Designing an antibody Fv against a Chlorella phytocyanin

The binder covered a patch of strands, adjoining loops and a short helix on a phytocyanin domain-containing protein from Chlorella desiccata. Every structure and effect described here was computed, not measured.

Target: MKFFAIIAALALGERALSAQAAGDHPVEWMVQSYEPMTVPLGHIVTFIWTGNHGIVHIPTEECPTTFADNPDIEILAPESVDGRYVWNADEAGEHWFTCQVGAHCDAGQKIKVIVTA

Starting design: VH: DVQLQESGPSLVKPSQTLSLTCSVTGDSKTRGQASWIRKFPGNRLEYMGYVDLLGFASYNPSLKSRISITRDTSKNQYYLDLNSVTTEDTATYYCANNGGAYWGQGTLVTVSA VL: DIVLTQSPATLSVTPGNSVSLSCRASQSIYLLLHWYQQKSHESPRLLIKYADFRVSGIPSRFRGRGRGTRFRLSINSVETEDFGMYFCQQSFRHPKTFGGGTKLEIK

Numbering is sequential along each chain; binder residues are marked heavy or light, and unmarked residues are the target's. The light chain lay across the strands, meeting acidic D24 and E28 beside P26, T46 and I48. The heavy chain covered the loop around M30 and V31. Each candidate was compared with the template, the best design up to that point.

1. Heavy G55->D/F56->E changed two CDR-H2 residues that had no lasting contact with the target. Predicted affinity increased, and both mutations entered the template. Neither acid made steady contact either, so the contacts left the gain unexplained.

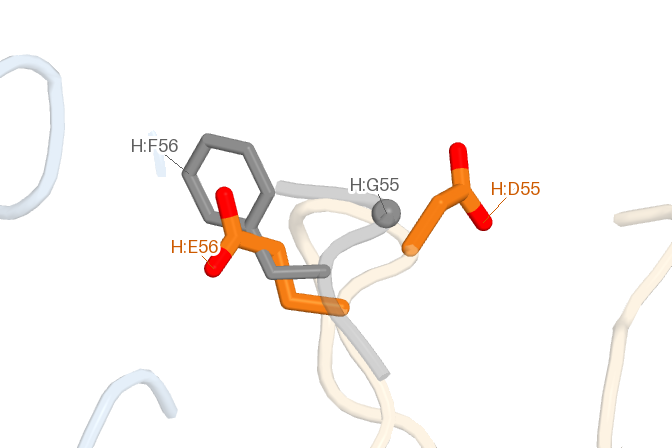
Heavy G55->D/F56->E, with old side chains gray and new ones orange; target residues, blue in close-ups, were too distant to draw. Dashes in these pictures mark polar contacts in a single prediction; the text goes by what most predictions agree on, which may be fewer bonds.

2. Heavy R31->K/light L32->F replaced an arginine that bonded to the S33 backbone and paired with E35, and a leucine resting on E28 and I48. The calculation disfavored the pair. The lysine only grazed S33, the phenylalanine added P26, and light K49 lost its salt bridge to E28. Either a looser hold on the loop or crowding near E28 could have been responsible.

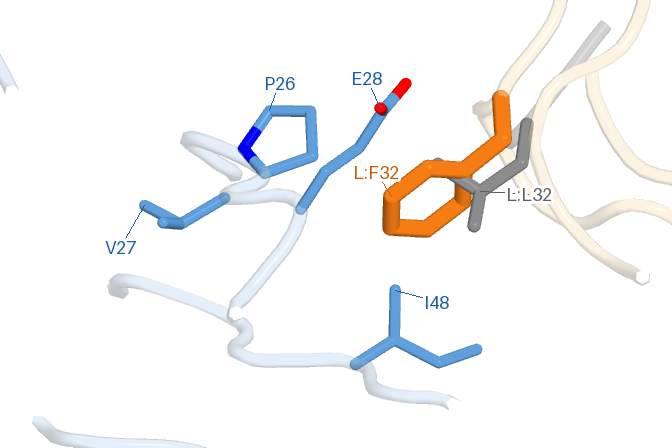
Light L32->F beside P26, E28 and I48.

3. Heavy G99->N/light L32->F combined the same mutation over E28 and I48 with one at a glycine lacking steady contacts. Predicted affinity decreased. The asparagine found no partner, and the ring again reached P26. E28 gained a salt bridge with light K96 but lost its bonds to light K49 and light Y50, suggesting that the ring disturbed this polar cluster.

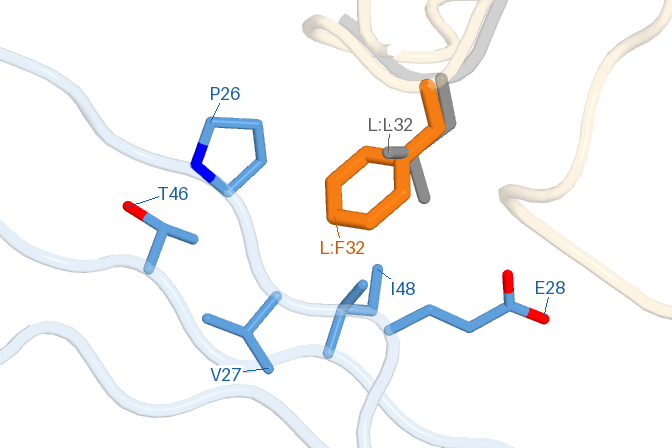
Light L32->F among P26, E28, T46 and I48.

4. Light Y30->G/L32->F/F92->D altered a tyrosine that hydrogen-bonded to D24 and T46 and lay against P26, plus two residues covering I48. The set was expected to reduce affinity. The pose shifted, the new phenylalanine added P26 and T46, and the aspartate paired with R84, which also lay near the like charge of light R93. Glycine held nothing, and the new contacts probably could not repay the tyrosine's loss.

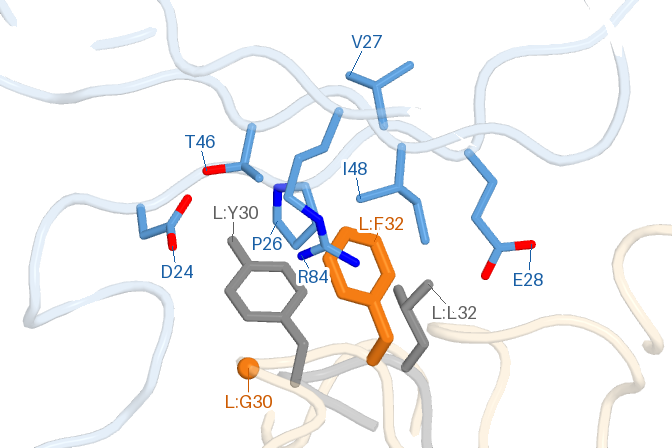
Light Y30->G/L32->F near D24, P26, T46 and I48.

5. Light Y30->A/F92->L exchanged the tyrosine on D24, P26 and T46 and the phenylalanine on I48. Predicted affinity fell sharply. The binder could not be placed reliably, perhaps because two rings that seated it on the strands were gone.

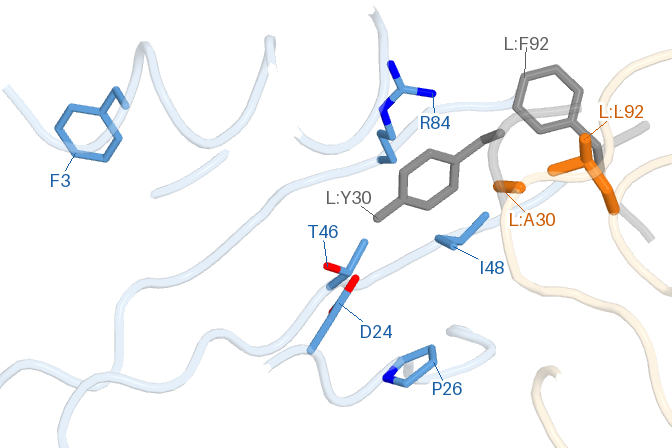
Light Y30->A/F92->L with D24, P26, T46 and I48.

6. Heavy L53->F/light R93->L changed a leucine against V31 and Q32 and an arginine that brushed T50. This was predicted to diminish binding greatly. The phenylalanine lay on A107 instead, the new leucine still brushed T50, and light K49 parted from E28. The ring may have fitted poorly against the V31 loop.

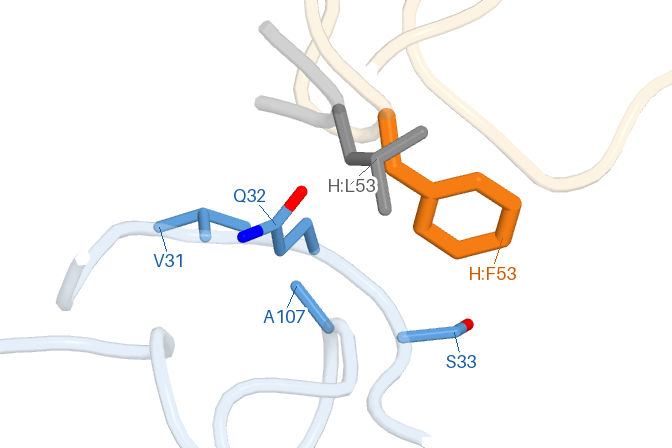
Heavy L53->F near V31, Q32 and A107.

7. Light Y30->R/S91->T replaced two hydrogen-bonding residues, the tyrosine at D24 and T46 and the serine at E28. The calculation strongly disfavored this candidate, and no dependable pose emerged. Arginine might seem suited to acidic D24, but it lacks tyrosine's aromatic face, and threonine's extra methyl may have crowded E28.

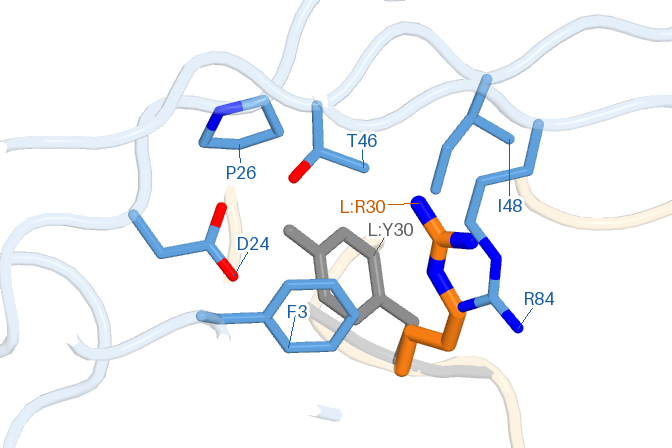
Light Y30->R laid onto the template's pose, near D24, P26 and T46.

8. Light Y30->R/L31->F changed that tyrosine and its neighbor, which touched A19, D24 and P26. A large decrease in affinity was predicted. The binder's placement was too uncertain to read contacts from, though the mutation shared with the previous candidate was a plausible cause.

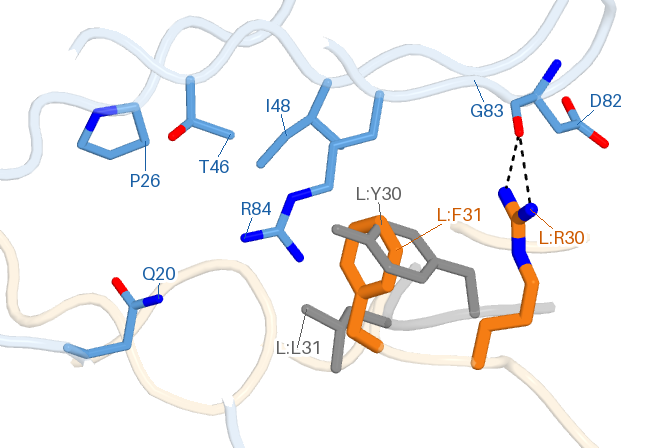
Light Y30->R/L31->F with P26, T46, I48 and R84.

9. Light Y30->Q/L32->I substituted the tyrosine bonded to D24 and T46 and the leucine over E28 and I48. The pair was predicted to be very harmful. Glutamine lay against R84, while isoleucine touched P26 and I48 but not E28. New hydrogen bonds from light H34 to E28 and light R93 to the D82 backbone apparently could not make up for the tyrosine.

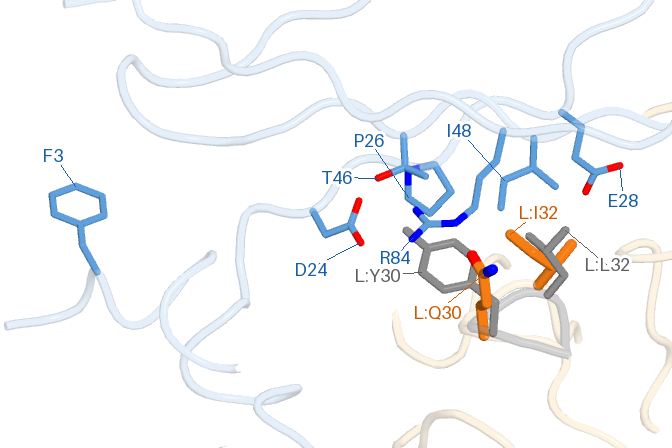
Light Y30->Q/L32->I near P26, E28, I48 and R84.

10. Heavy G32->S/Q33->P changed a CDR-H1 glycine skimming Q32 and a glutamine resting on M30. These mutations were predicted to boost binding and joined the template. Serine still skimmed Q32, while proline covered both M30 and Q32. Heavy T30 gained S33 and a hydrogen bond to E35, and heavy N98 reached M30, although light D52 lost its bond to the Q20 backbone. Removing glycine and adding proline may have stiffened the loop in a suitable shape.

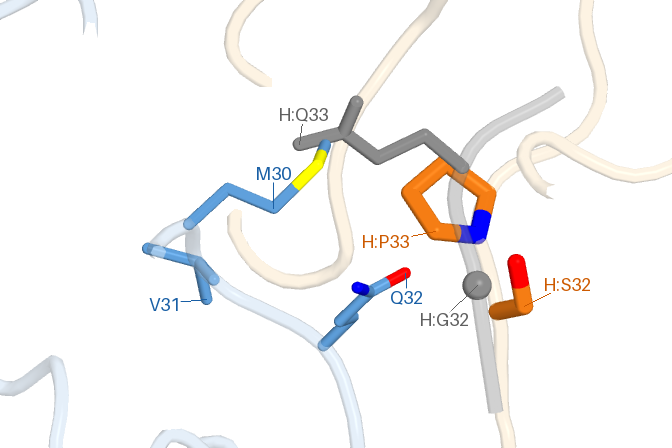
Heavy G32->S/Q33->P beside M30, V31 and Q32.

11. Heavy D52->F/heavy L53->Q/light D52->H altered two residues on V31, the second also on Q32, and one at the fringe of S18, Q20 and A21. Predicted affinity dropped steeply. Phenylalanine kept V31 and histidine settled on A21, but glutamine merely grazed A107, and heavy CDR-H1 lost bonds to S33 and E35. As in candidate 6, losing the leucine's fit against V31 was a likely contributor.

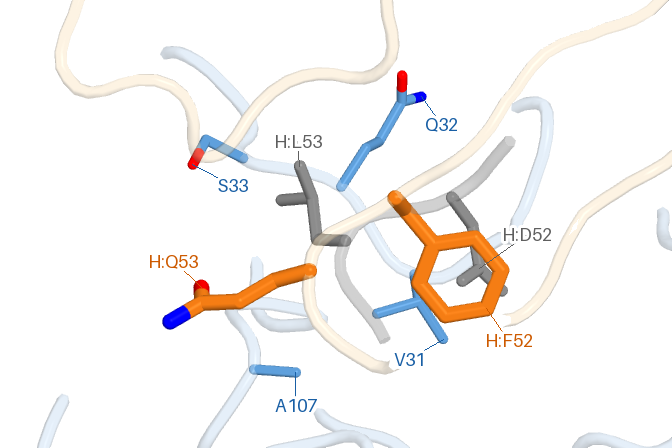
Heavy D52->F/L53->Q near V31, Q32, S33 and A107.

12. Light H34->K/R93->K replaced a histidine in faint contact with E28 and an arginine skirting W49, T50 and D82. The pair was predicted to be harmless but no real help, so the template stayed. Both lysines made only glancing contact. E28 traded light K49 for light K96 and lost light L32, light Y50 gained V27 and the E28 backbone, and heavy N98 left M30. Gains and losses seemingly cancelled.

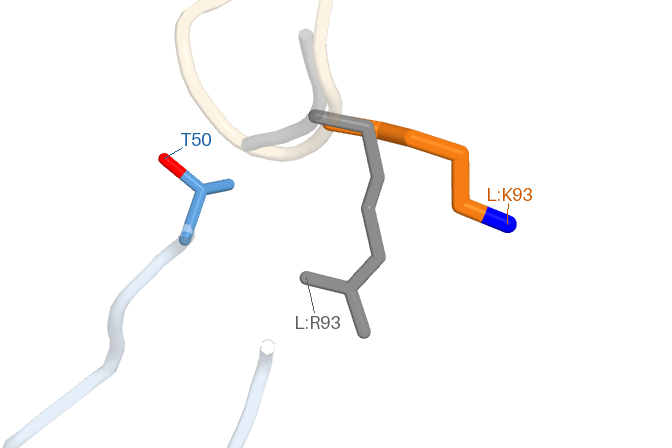
Light R93->K near T50, with the template laid onto the candidate's pose.

13. Light Y30->W/R93->K changed the tyrosine spanning D24, P26, T46 and R84, along with the same peripheral arginine. This was expected to reduce affinity. The pose shifted, and the lysine had no steady partner. Tryptophan still covered D24, P26 and T46 but made neither hydrogen bond, suggesting that tyrosine's hydroxyl mattered as well as its ring.

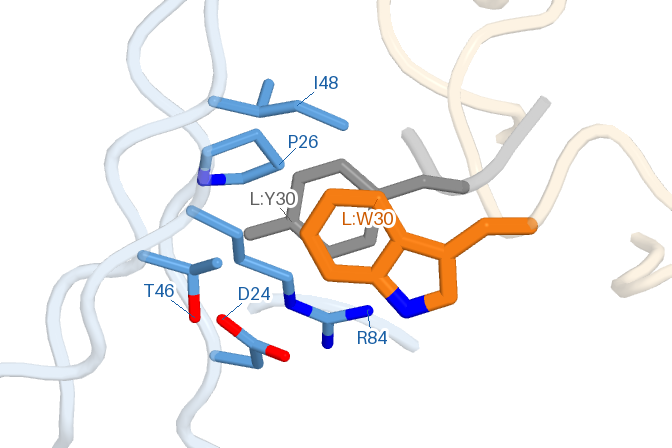
Light Y30->W beside D24, P26 and T46.

14. Heavy T30->A/heavy A57->T/light H34->K changed a threonine lying along S33 and Y34 and bonded to E35, an alanine without steady contacts, and the histidine near E28. The set was expected to enhance affinity and was carried forward. The new residues touched little, and the heavy chain lost some packing on M30 and Q32. Light K96 paired with E28, and light Y50 gained V27 and the E28 backbone. Those contacts had also appeared in candidate 12 without net benefit, so they did not fully explain the gain.

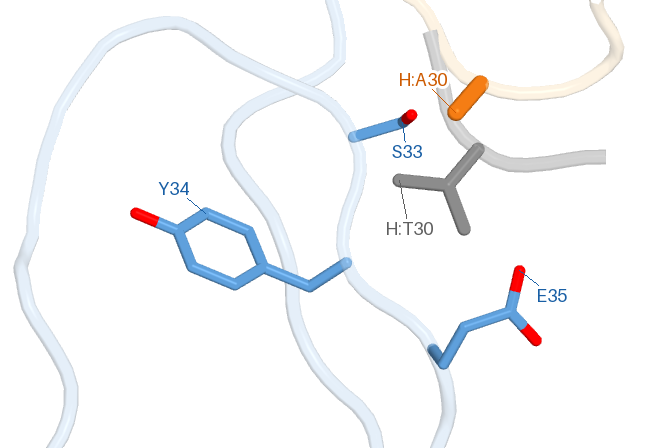
Heavy T30->A beside S33, Y34 and E35.

15. Heavy R31->F/heavy L54->Y/light Y50->P replaced an arginine bonded to S33, a leucine against V31, A103, H104 and A107, and a tyrosine spanning P26 to E28. The calculation heavily disfavored the combination. Phenylalanine kept the backbone-to-backbone bond with S33, and the new tyrosine kept the leucine's partners. Proline, however, scarcely reached P26 and E28, and light Y30 slipped off P26, so uncovering that strand was the likeliest cause.

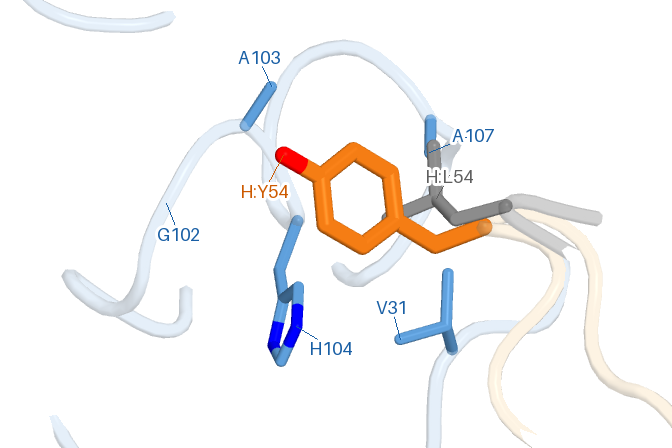
Heavy L54->Y among V31, A103, H104 and A107.

Candidate 14 was the best overall, with predicted binding far better than at the start. It carried heavy T30->A/G32->S/Q33->P/G55->D/F56->E/A57->T and light H34->K.

Final design: VH: DVQLQESGPSLVKPSQTLSLTCSVTGDSKARSPASWIRKFPGNRLEYMGYVDLLDETSYNPSLKSRISITRDTSKNQYYLDLNSVTTEDTATYYCANNGGAYWGQGTLVTVSA VL: DIVLTQSPATLSVTPGNSVSLSCRASQSIYLLLKWYQQKSHESPRLLIKYADFRVSGIPSRFRGRGRGTRFRLSINSVETEDFGMYFCQQSFRHPKTFGGGTKLEIK

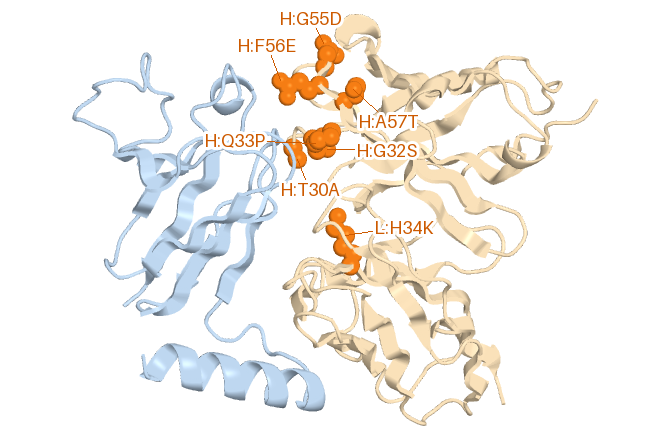
The final complex, with the target pale blue, the binder pale orange and side chains that differ from the start as orange spheres.

No mutation was tested alone, so the target's preferences remained inferences. On the strands, the predictions favored tyrosines at light 30 and light 50, each combining packing with hydrogen bonding, and nonpolar light L31, light L32 and light F92 over P26 and I48. The acids had complementary partners: light R67 for D24, and light S91 and light K96 for E28. On the loop and helix side, the predictions favored heavy P33 on M30 and leucines at heavy 53 and heavy 54 around V31, with heavy R31 bonded to S33. Disfavored candidates replaced either tyrosine, put phenylalanine or isoleucine at light 32, or gave heavy 53 an aromatic or polar side chain.